Researcher: How does a small protein grip a site that mixes greasy side chains, exposed backbone and charged groups? The target is the bacterial magnesium chelatase subunit ChlI, and the binder is a 63-residue minibinder.

Target sequence: MISKLRSSALLGVDAFIVEVEVYVSNGLPSFNIVGLPDTAIQESRERVRSALKNAEYHFPMQRITVNLAPADVKKEGPALDLPIAIGVLIANEQMEAIPFKDFIIIGELSLNGSIRPTLRKCS

Starting binder: PPPKEALVFDRDEEMRRAVERLVRRARELGDEDIGAREVRVVDRPNLTFSDAVETYREVWRAR

Predicted complex (target, then binder):
């Protein structure tokens, strides 16, 4: 199953569109992110896994691949957690496929399943 | 048809402002690649992943 969502990341001070594609296929359980993710985005895997479990969704024991487009641009920061998590739900058929092409979703998840403002520096 | 929106659940002010600039610029230029016309900031205490899922469904079903 494949899902596609739009999100955004920063390039300097400006935002650019990131397309988040999630593929769930049969095979040994794995969760990989490709398309030049930074370290914080690689850590999204654990935040997403925990958030789904704490919200009582099923986390698939299948091969999960997340592609971040455009592939040749480095994605930085943790704001992709939410579209990745929702993409997993849609690709695993736990949520109906909704045409998100005209929507941009951004959010960071905490390990307990809340949406967290942990990176706010100027509060 | 439902309004096309950027849904921002991130409280990072820098990211929020950057997305608002992107959506404003796309609207002013008529950029069809960026369909979002409005920015909805969802910023309330104790937001959960389940709340975000329901917000997504509500935006879709409002059409």
């Amino acid at each position: 199953m494949i899902s596609k969502l739009r999100s955004s990341a920063l390039l300097g001070v400006d935002a650019f569109i990131v397309e988040v594609e999630v593929y769930v296929s049969n095979g040994l359980p794995s969760f990989n992110i490709v398309g030049l993710p930074d370290t914080a985005i690689q850590e999204s895997r654990e935040r997403v896994r925990s958030a789904l479990k704490n919200a009582e969704y099923h986390f698939p024991m299948q091969r999960i691949t997340v592609n971040l487009a455009p592939a040749d641009v480095k994605k930085e920061g943790p704001a992709l957690d939410l579209p990745i998590a929702i993409g997993v739900l849609i690709a695993n058929e736990q949520m109906e496929a909704i045409p998100f092409k005209d929507f941009i979703i951004i959010g960071e998840l905490s390990l307990n399943g809340s949406i967290r403002p942990t990176l706010r520096k100027c509060s | 048809p439902p309004p096309k929106e950027a849904l921002v659940f991130d409280r990072d002010e820098e990211m929020r402002r950057a997305v608002e600039r992107l959506v404003r610029r796309a609207r002013e230029l008529g950029d069809e690649d960026i369909g979002a016309r409005e920015v909805r900031v969802v910023d309330r205490p104790n937001l959960t992943f389940s709340d975000a899922v329901e917000t997504y469904r509500e935006v879709w079903r409002a059409r």

Modeller: It has to make up for the water it displaces. The structures and binding effects here are all predictions, and experiments might show otherwise. Each mutant is compared with the parent sequence, the best design so far.

Researcher: Could Tyr56 to Ile with Val59 to Ala give the binder a tighter hold?

Modeller: Yes, a tighter predicted hold, so both enter the parent sequence. In the binder's second helix, Ile56 keeps tyrosine's contacts with target Ile86 and Ile105 and trades Met95 for Ile98. Ala59 still meets target Phe103. Smaller nonpolar side chains may fit this patch better, though neither substitution is isolated.

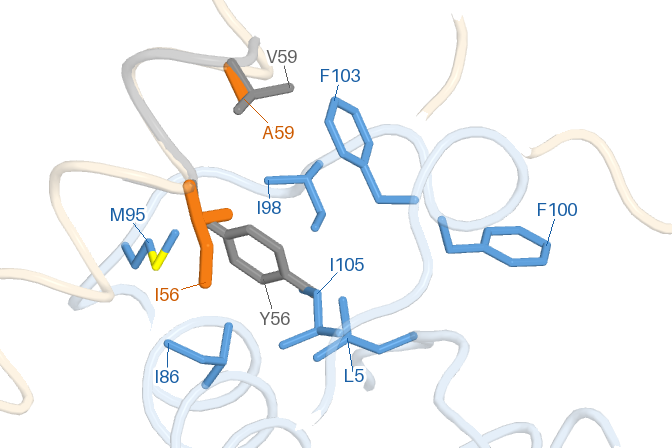
Tyr56 to Ile and Val59 to Ala, with old side chains gray, new ones orange, and target residues including Ile86, Ile98 and Phe103 blue. In every panel, a dashed line is a polar contact in that particular model; a bond that most other predictions lack is treated as absent in the text.

Researcher: Does the Pro3 to Asp mutant outperform the parent sequence?

Modeller: No, they are predicted to perform alike, so Pro3 stays. Neither residue makes lasting contact with the target from this loop.

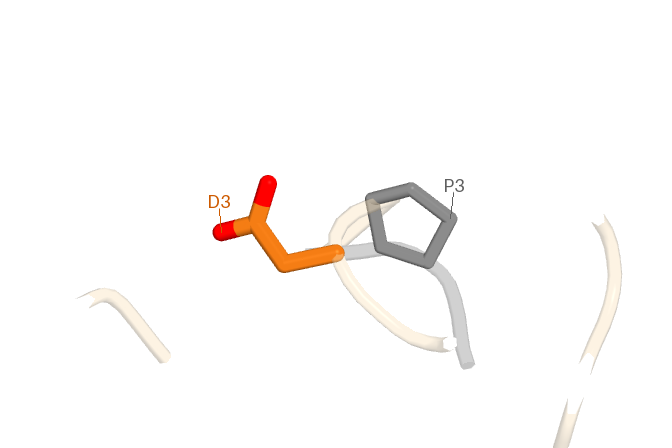
Pro3 to Asp, with no target residue near enough to draw.

Researcher: Does the binder bind better with Ala52 to Glu and Arg63 to Pro?

Modeller: No, modelled binding is about the same, and neither is kept. Glu52 gains a salt bridge to target Arg116 but leaves Ile115, while Pro63 loses arginine's contact with target Phe103. Backbone hydrogen bonds to target Gly113 and Ile115 also disappear, perhaps offsetting the new charge pair.

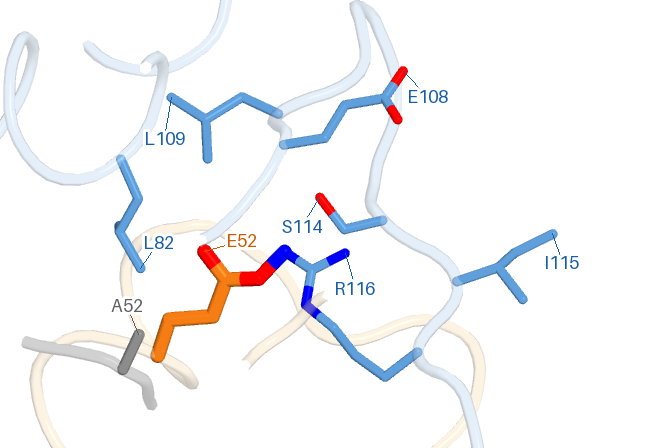
Ala52 to Glu beside target Leu82, Ile115 and Arg116.

Researcher: Tell me whether Val19 to Trp with Ala59 to Arg gains or loses affinity.

Modeller: Neither; predicted affinity is unchanged, and the parent sequence stands. In the first helix, Trp19 keeps valine's contact with target Ile106, reaches Ile17 and Ile104, and hydrogen-bonds to Ser8. Arg59 still rests on target Phe103. Contacts lost elsewhere, including with target Arg6 and Asp102, may cancel the gains.

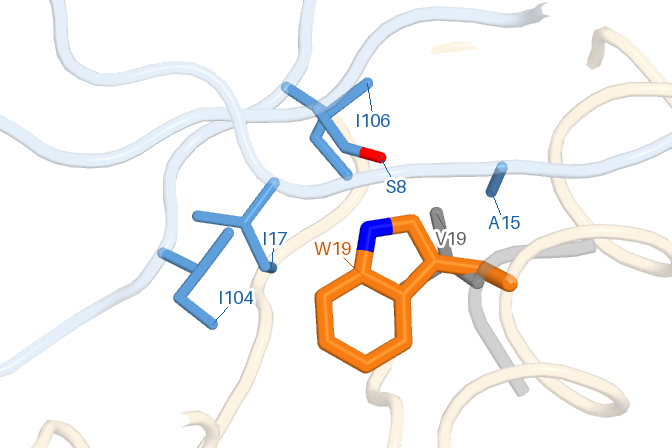
Val19 to Trp beside target Ser8, Ile17, Ile104 and Ile106.

Researcher: Could Ile34 to Leu with Leu47 to Asn tighten the hold?

Modeller: No, the computed hold stays similar, so neither is adopted. Both loop positions keep their partners, 34 with target Ile17 and 47 with target Ile115. The hydrogen bond at 47 uses backbone atoms, which may explain why a polar side chain is tolerated.

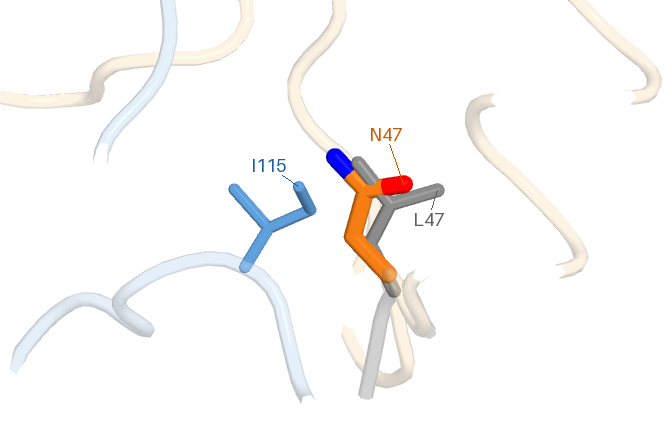
Leu47 to Asn beside target Ile115.

Researcher: Does the Arg37 to Tyr mutant outperform the parent sequence?

Modeller: Yes, by a large predicted margin, and it becomes the parent sequence. Arg37 has no stable partner on the target. From the same loop, tyrosine lies against target Phe103 and Ile104 and hydrogen-bonds to Arg6 and the Lys101 backbone. A ring tipped with a hydroxyl seems well suited to this boundary between greasy and polar surface.

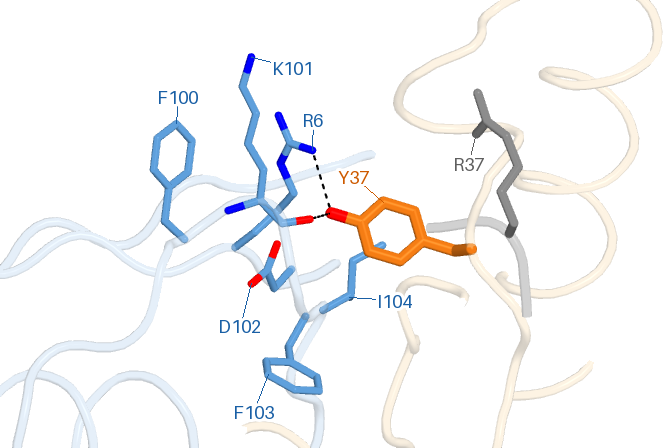
Arg37 to Tyr beside target Arg6, Lys101, Phe103 and Ile104.

Researcher: Is binding better with Leu7 to Phe and Tyr37 to Thr?

Modeller: No, it is predicted to be worse, and both are dropped. On the binder's strand, Phe7 preserves leucine's contact with target Phe103 and its backbone bonds to Ile104 and Ile106. Thr37 loses tyrosine's hydrogen bonds and only grazes target Ile104. That loss is a plausible cause, but Phe7 could contribute.

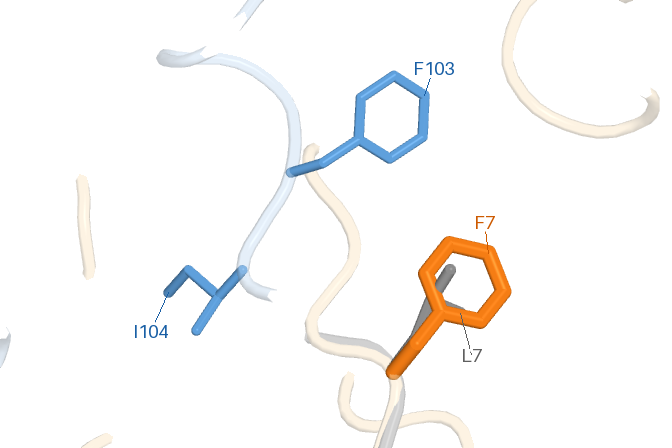
Leu7 to Phe beside target Phe103 and Ile104.

Researcher: Does Val19 to Leu with Leu22 to Val gain or lose affinity?

Modeller: Neither; expected affinity is unchanged, as is the parent sequence. Leu19 only brushes target Ile106, where valine sits snugly, and Val22 keeps target Ala15 but loses Phe16 and Ile17. This helix face appears to tolerate lighter packing.

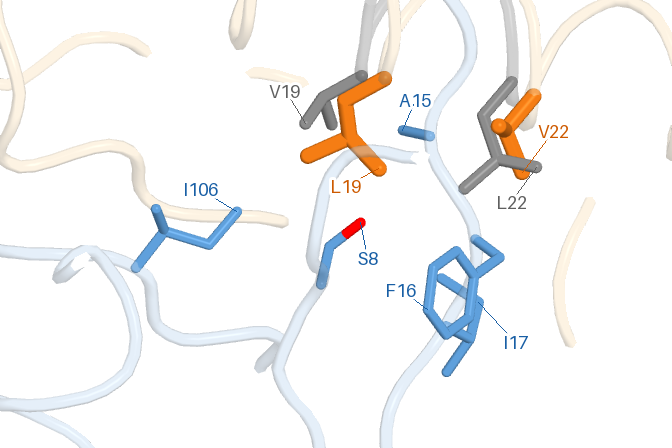
Val19 to Leu and Leu22 to Val near target Ala15, Phe16, Ile17 and Ile106.

Researcher: Could Glu5 to Phe with Phe49 to Thr give a tighter hold?

Modeller: No, the modelled hold stays similar, and neither is retained. Phe5 keeps the strand's backbone bonds to target Asp102 and Ile104. Thr49 adds a hydrogen bond to target Gly113 but gives up a hydrophobic pocket that includes Leu52, Tyr57 and Leu82. The contacts do not explain why that costs so little.

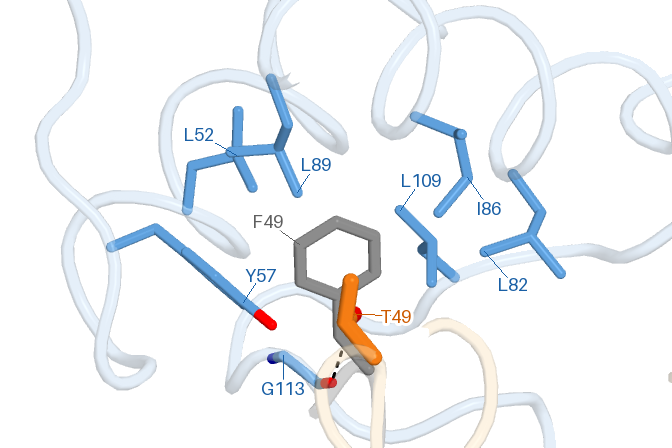
Phe49 to Thr near target Leu52, Tyr57, Leu82 and Gly113.

Researcher: Does the mutant with Phe9 to Glu and Arg11 to Gln outperform the parent sequence?

Modeller: No, it is predicted to underperform and is set aside. Position 9 loses its contact with target Leu82 and its backbone bond to Ile106, position 11 leaves target Thr118, and the binder shifts on the target. A carboxylate probably suits the nonpolar surface poorly, though the two effects are not separated.

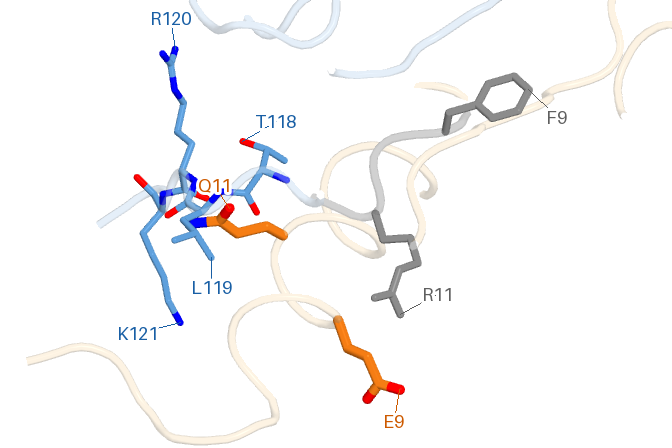
Phe9 to Glu and Arg11 to Gln near target Thr118 and Lys121, with the old binder overlaid on the new pose.

Researcher: Does the binder bind better with Arg11 to Asn?

Modeller: No, about the same in the prediction, so Arg11 stays. Asparagine scarcely reaches target Thr118, which arginine lies against. That contact seems dispensable, which points toward position 9 in the previous mutant without proving it.

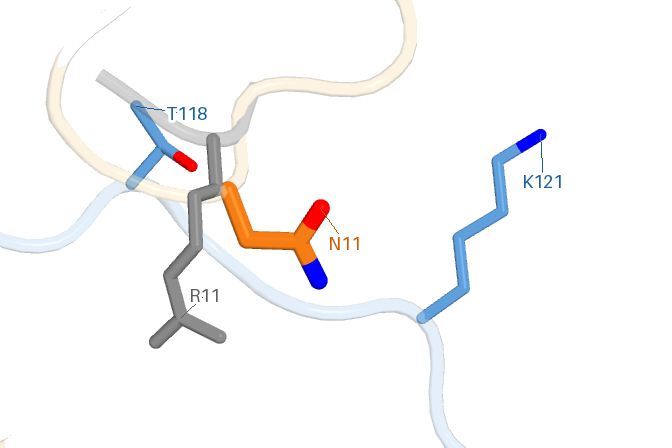
Arg11 to Asn near target Thr118 and Lys121.

Researcher: Tell me whether Asp12 to Ala with Ile56 to Thr gains or loses affinity.

Modeller: It loses predicted affinity, so neither is kept. Ala12 gives up a faint loop contact with target Thr118. Thr56 meets target Met95 instead of Ile86 and Ile105. A short polar side chain may cover those isoleucines poorly, although either substitution could matter.

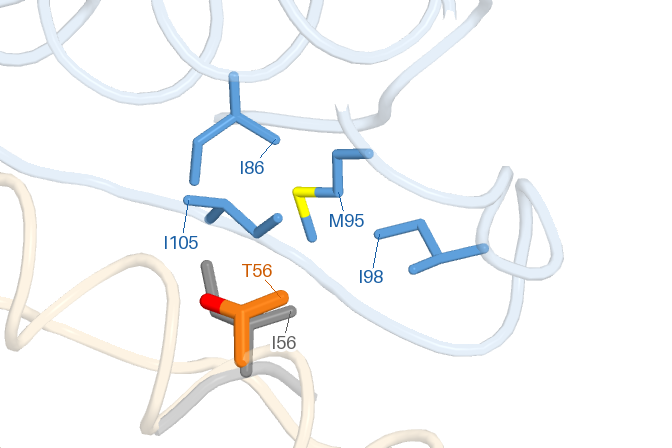
Ile56 to Thr near target Ile86, Met95 and Ile105.

Researcher: Could Trp60 to His tighten the hold?

Modeller: No, the computed hold stays similar, and Trp60 remains. Both rings reach target Ile98, Pro99 and Phe103 from the second helix, so the smaller one apparently suffices.

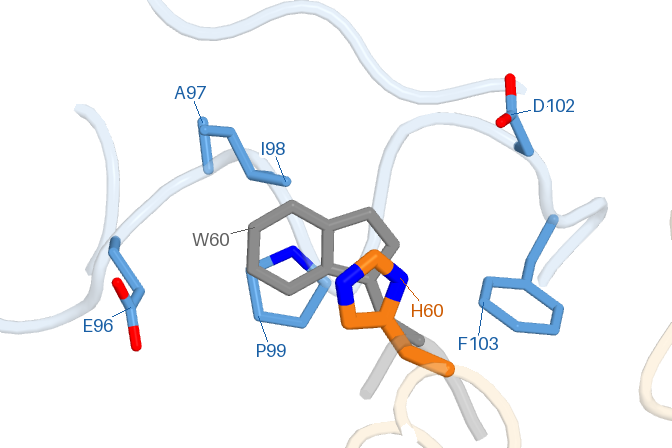
Trp60 to His beside target Ile98, Pro99 and Phe103.

Researcher: Does the Asp10 to Gly mutant outperform the parent sequence?

Modeller: Yes, it outperforms in the prediction and is carried forward. The binder's Asp10 sits in a loop close to target Glu108, another negative charge. Glycine only skims target Ile115, so the benefit probably comes from removing repulsion, perhaps helped by a more flexible backbone.

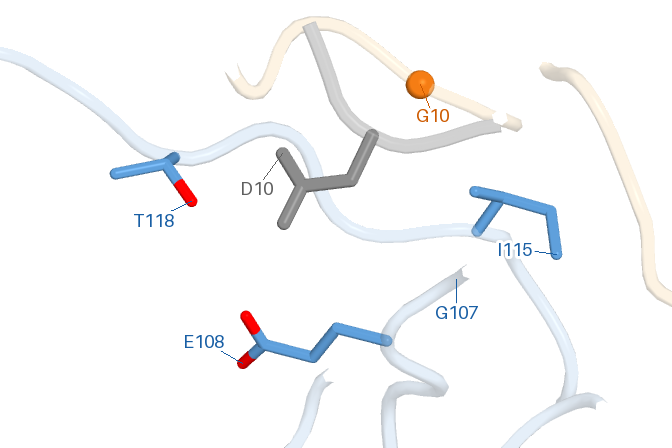
Asp10 to Gly near target Glu108 and Ile115.

Researcher: Is binding better with Leu22 to Phe?

Modeller: No, modelled binding is about the same, so Leu22 stays. Phenylalanine keeps target Ala15 and Ile17 and also touches Phe16, but leucine may already cover this patch adequately.

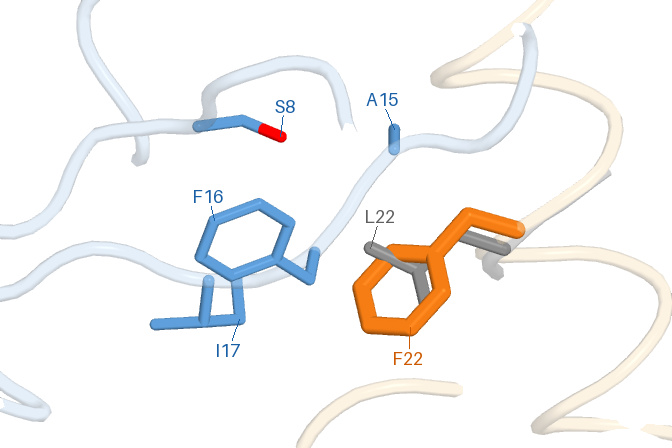
Leu22 to Phe beside target Ala15, Phe16 and Ile17.

Researcher: Does Pro3 to Asp with Val8 to Ile gain or lose affinity?

Modeller: It gains predicted affinity, and both are kept. On the strand, Ile8 settles against target Ile106, which valine hardly reaches. Asp3 brushes target Asp102, whereas proline has no regular partner. Since Asp3 alone makes little difference in an earlier parent sequence, the added nonpolar contact is the likelier cause.

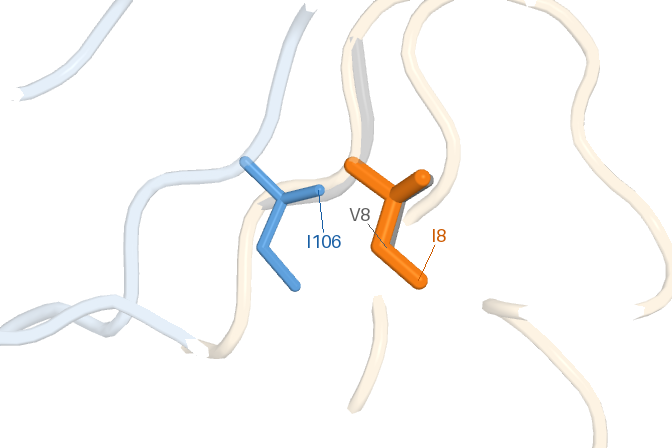
Val8 to Ile beside target Ile106.

Researcher: Which design ranks highest overall?

Modeller: That mutant, which is predicted to bind far better than the start. It carries Pro3 to Asp, Val8 to Ile, Asp10 to Gly, Arg37 to Tyr, Tyr56 to Ile and Val59 to Ala.

Final binder: PPDKEALIFGRDEEMRRAVERLVRRARELGDEDIGAYEVRVVDRPNLTFSDAVETIREAWRAR

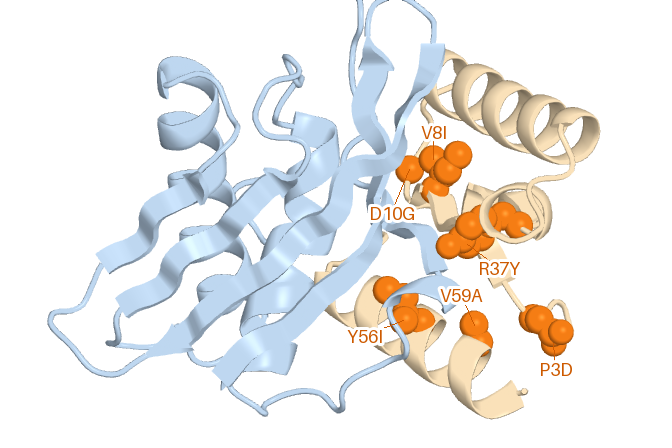
The final complex, with the target pale blue, the binder pale orange and side chains that differ from the start as orange spheres.

Researcher: What does this target want from a binder?

Modeller: The predictions favor a binder strand whose backbone at positions 5, 7 and 9 pairs with target Asp102, Ile104 and Ile106, with nonpolar side chains such as the binder's Ile8 and Phe9 alongside. The clearest preference is tyrosine at binder position 37, which combines ring packing with hydrogen bonds. They also favor glycine at 10, and isoleucine at 56 together with alanine at 59.

They argue against a negative charge near target Glu108 and, less certainly because the substitutions come in pairs, against glutamate at binder position 9 or threonine at 37 or 56. Positions 47, 49 and 60 tolerate the replacements examined, and extra bulk at 19 or 22 adds contact without improving predicted binding.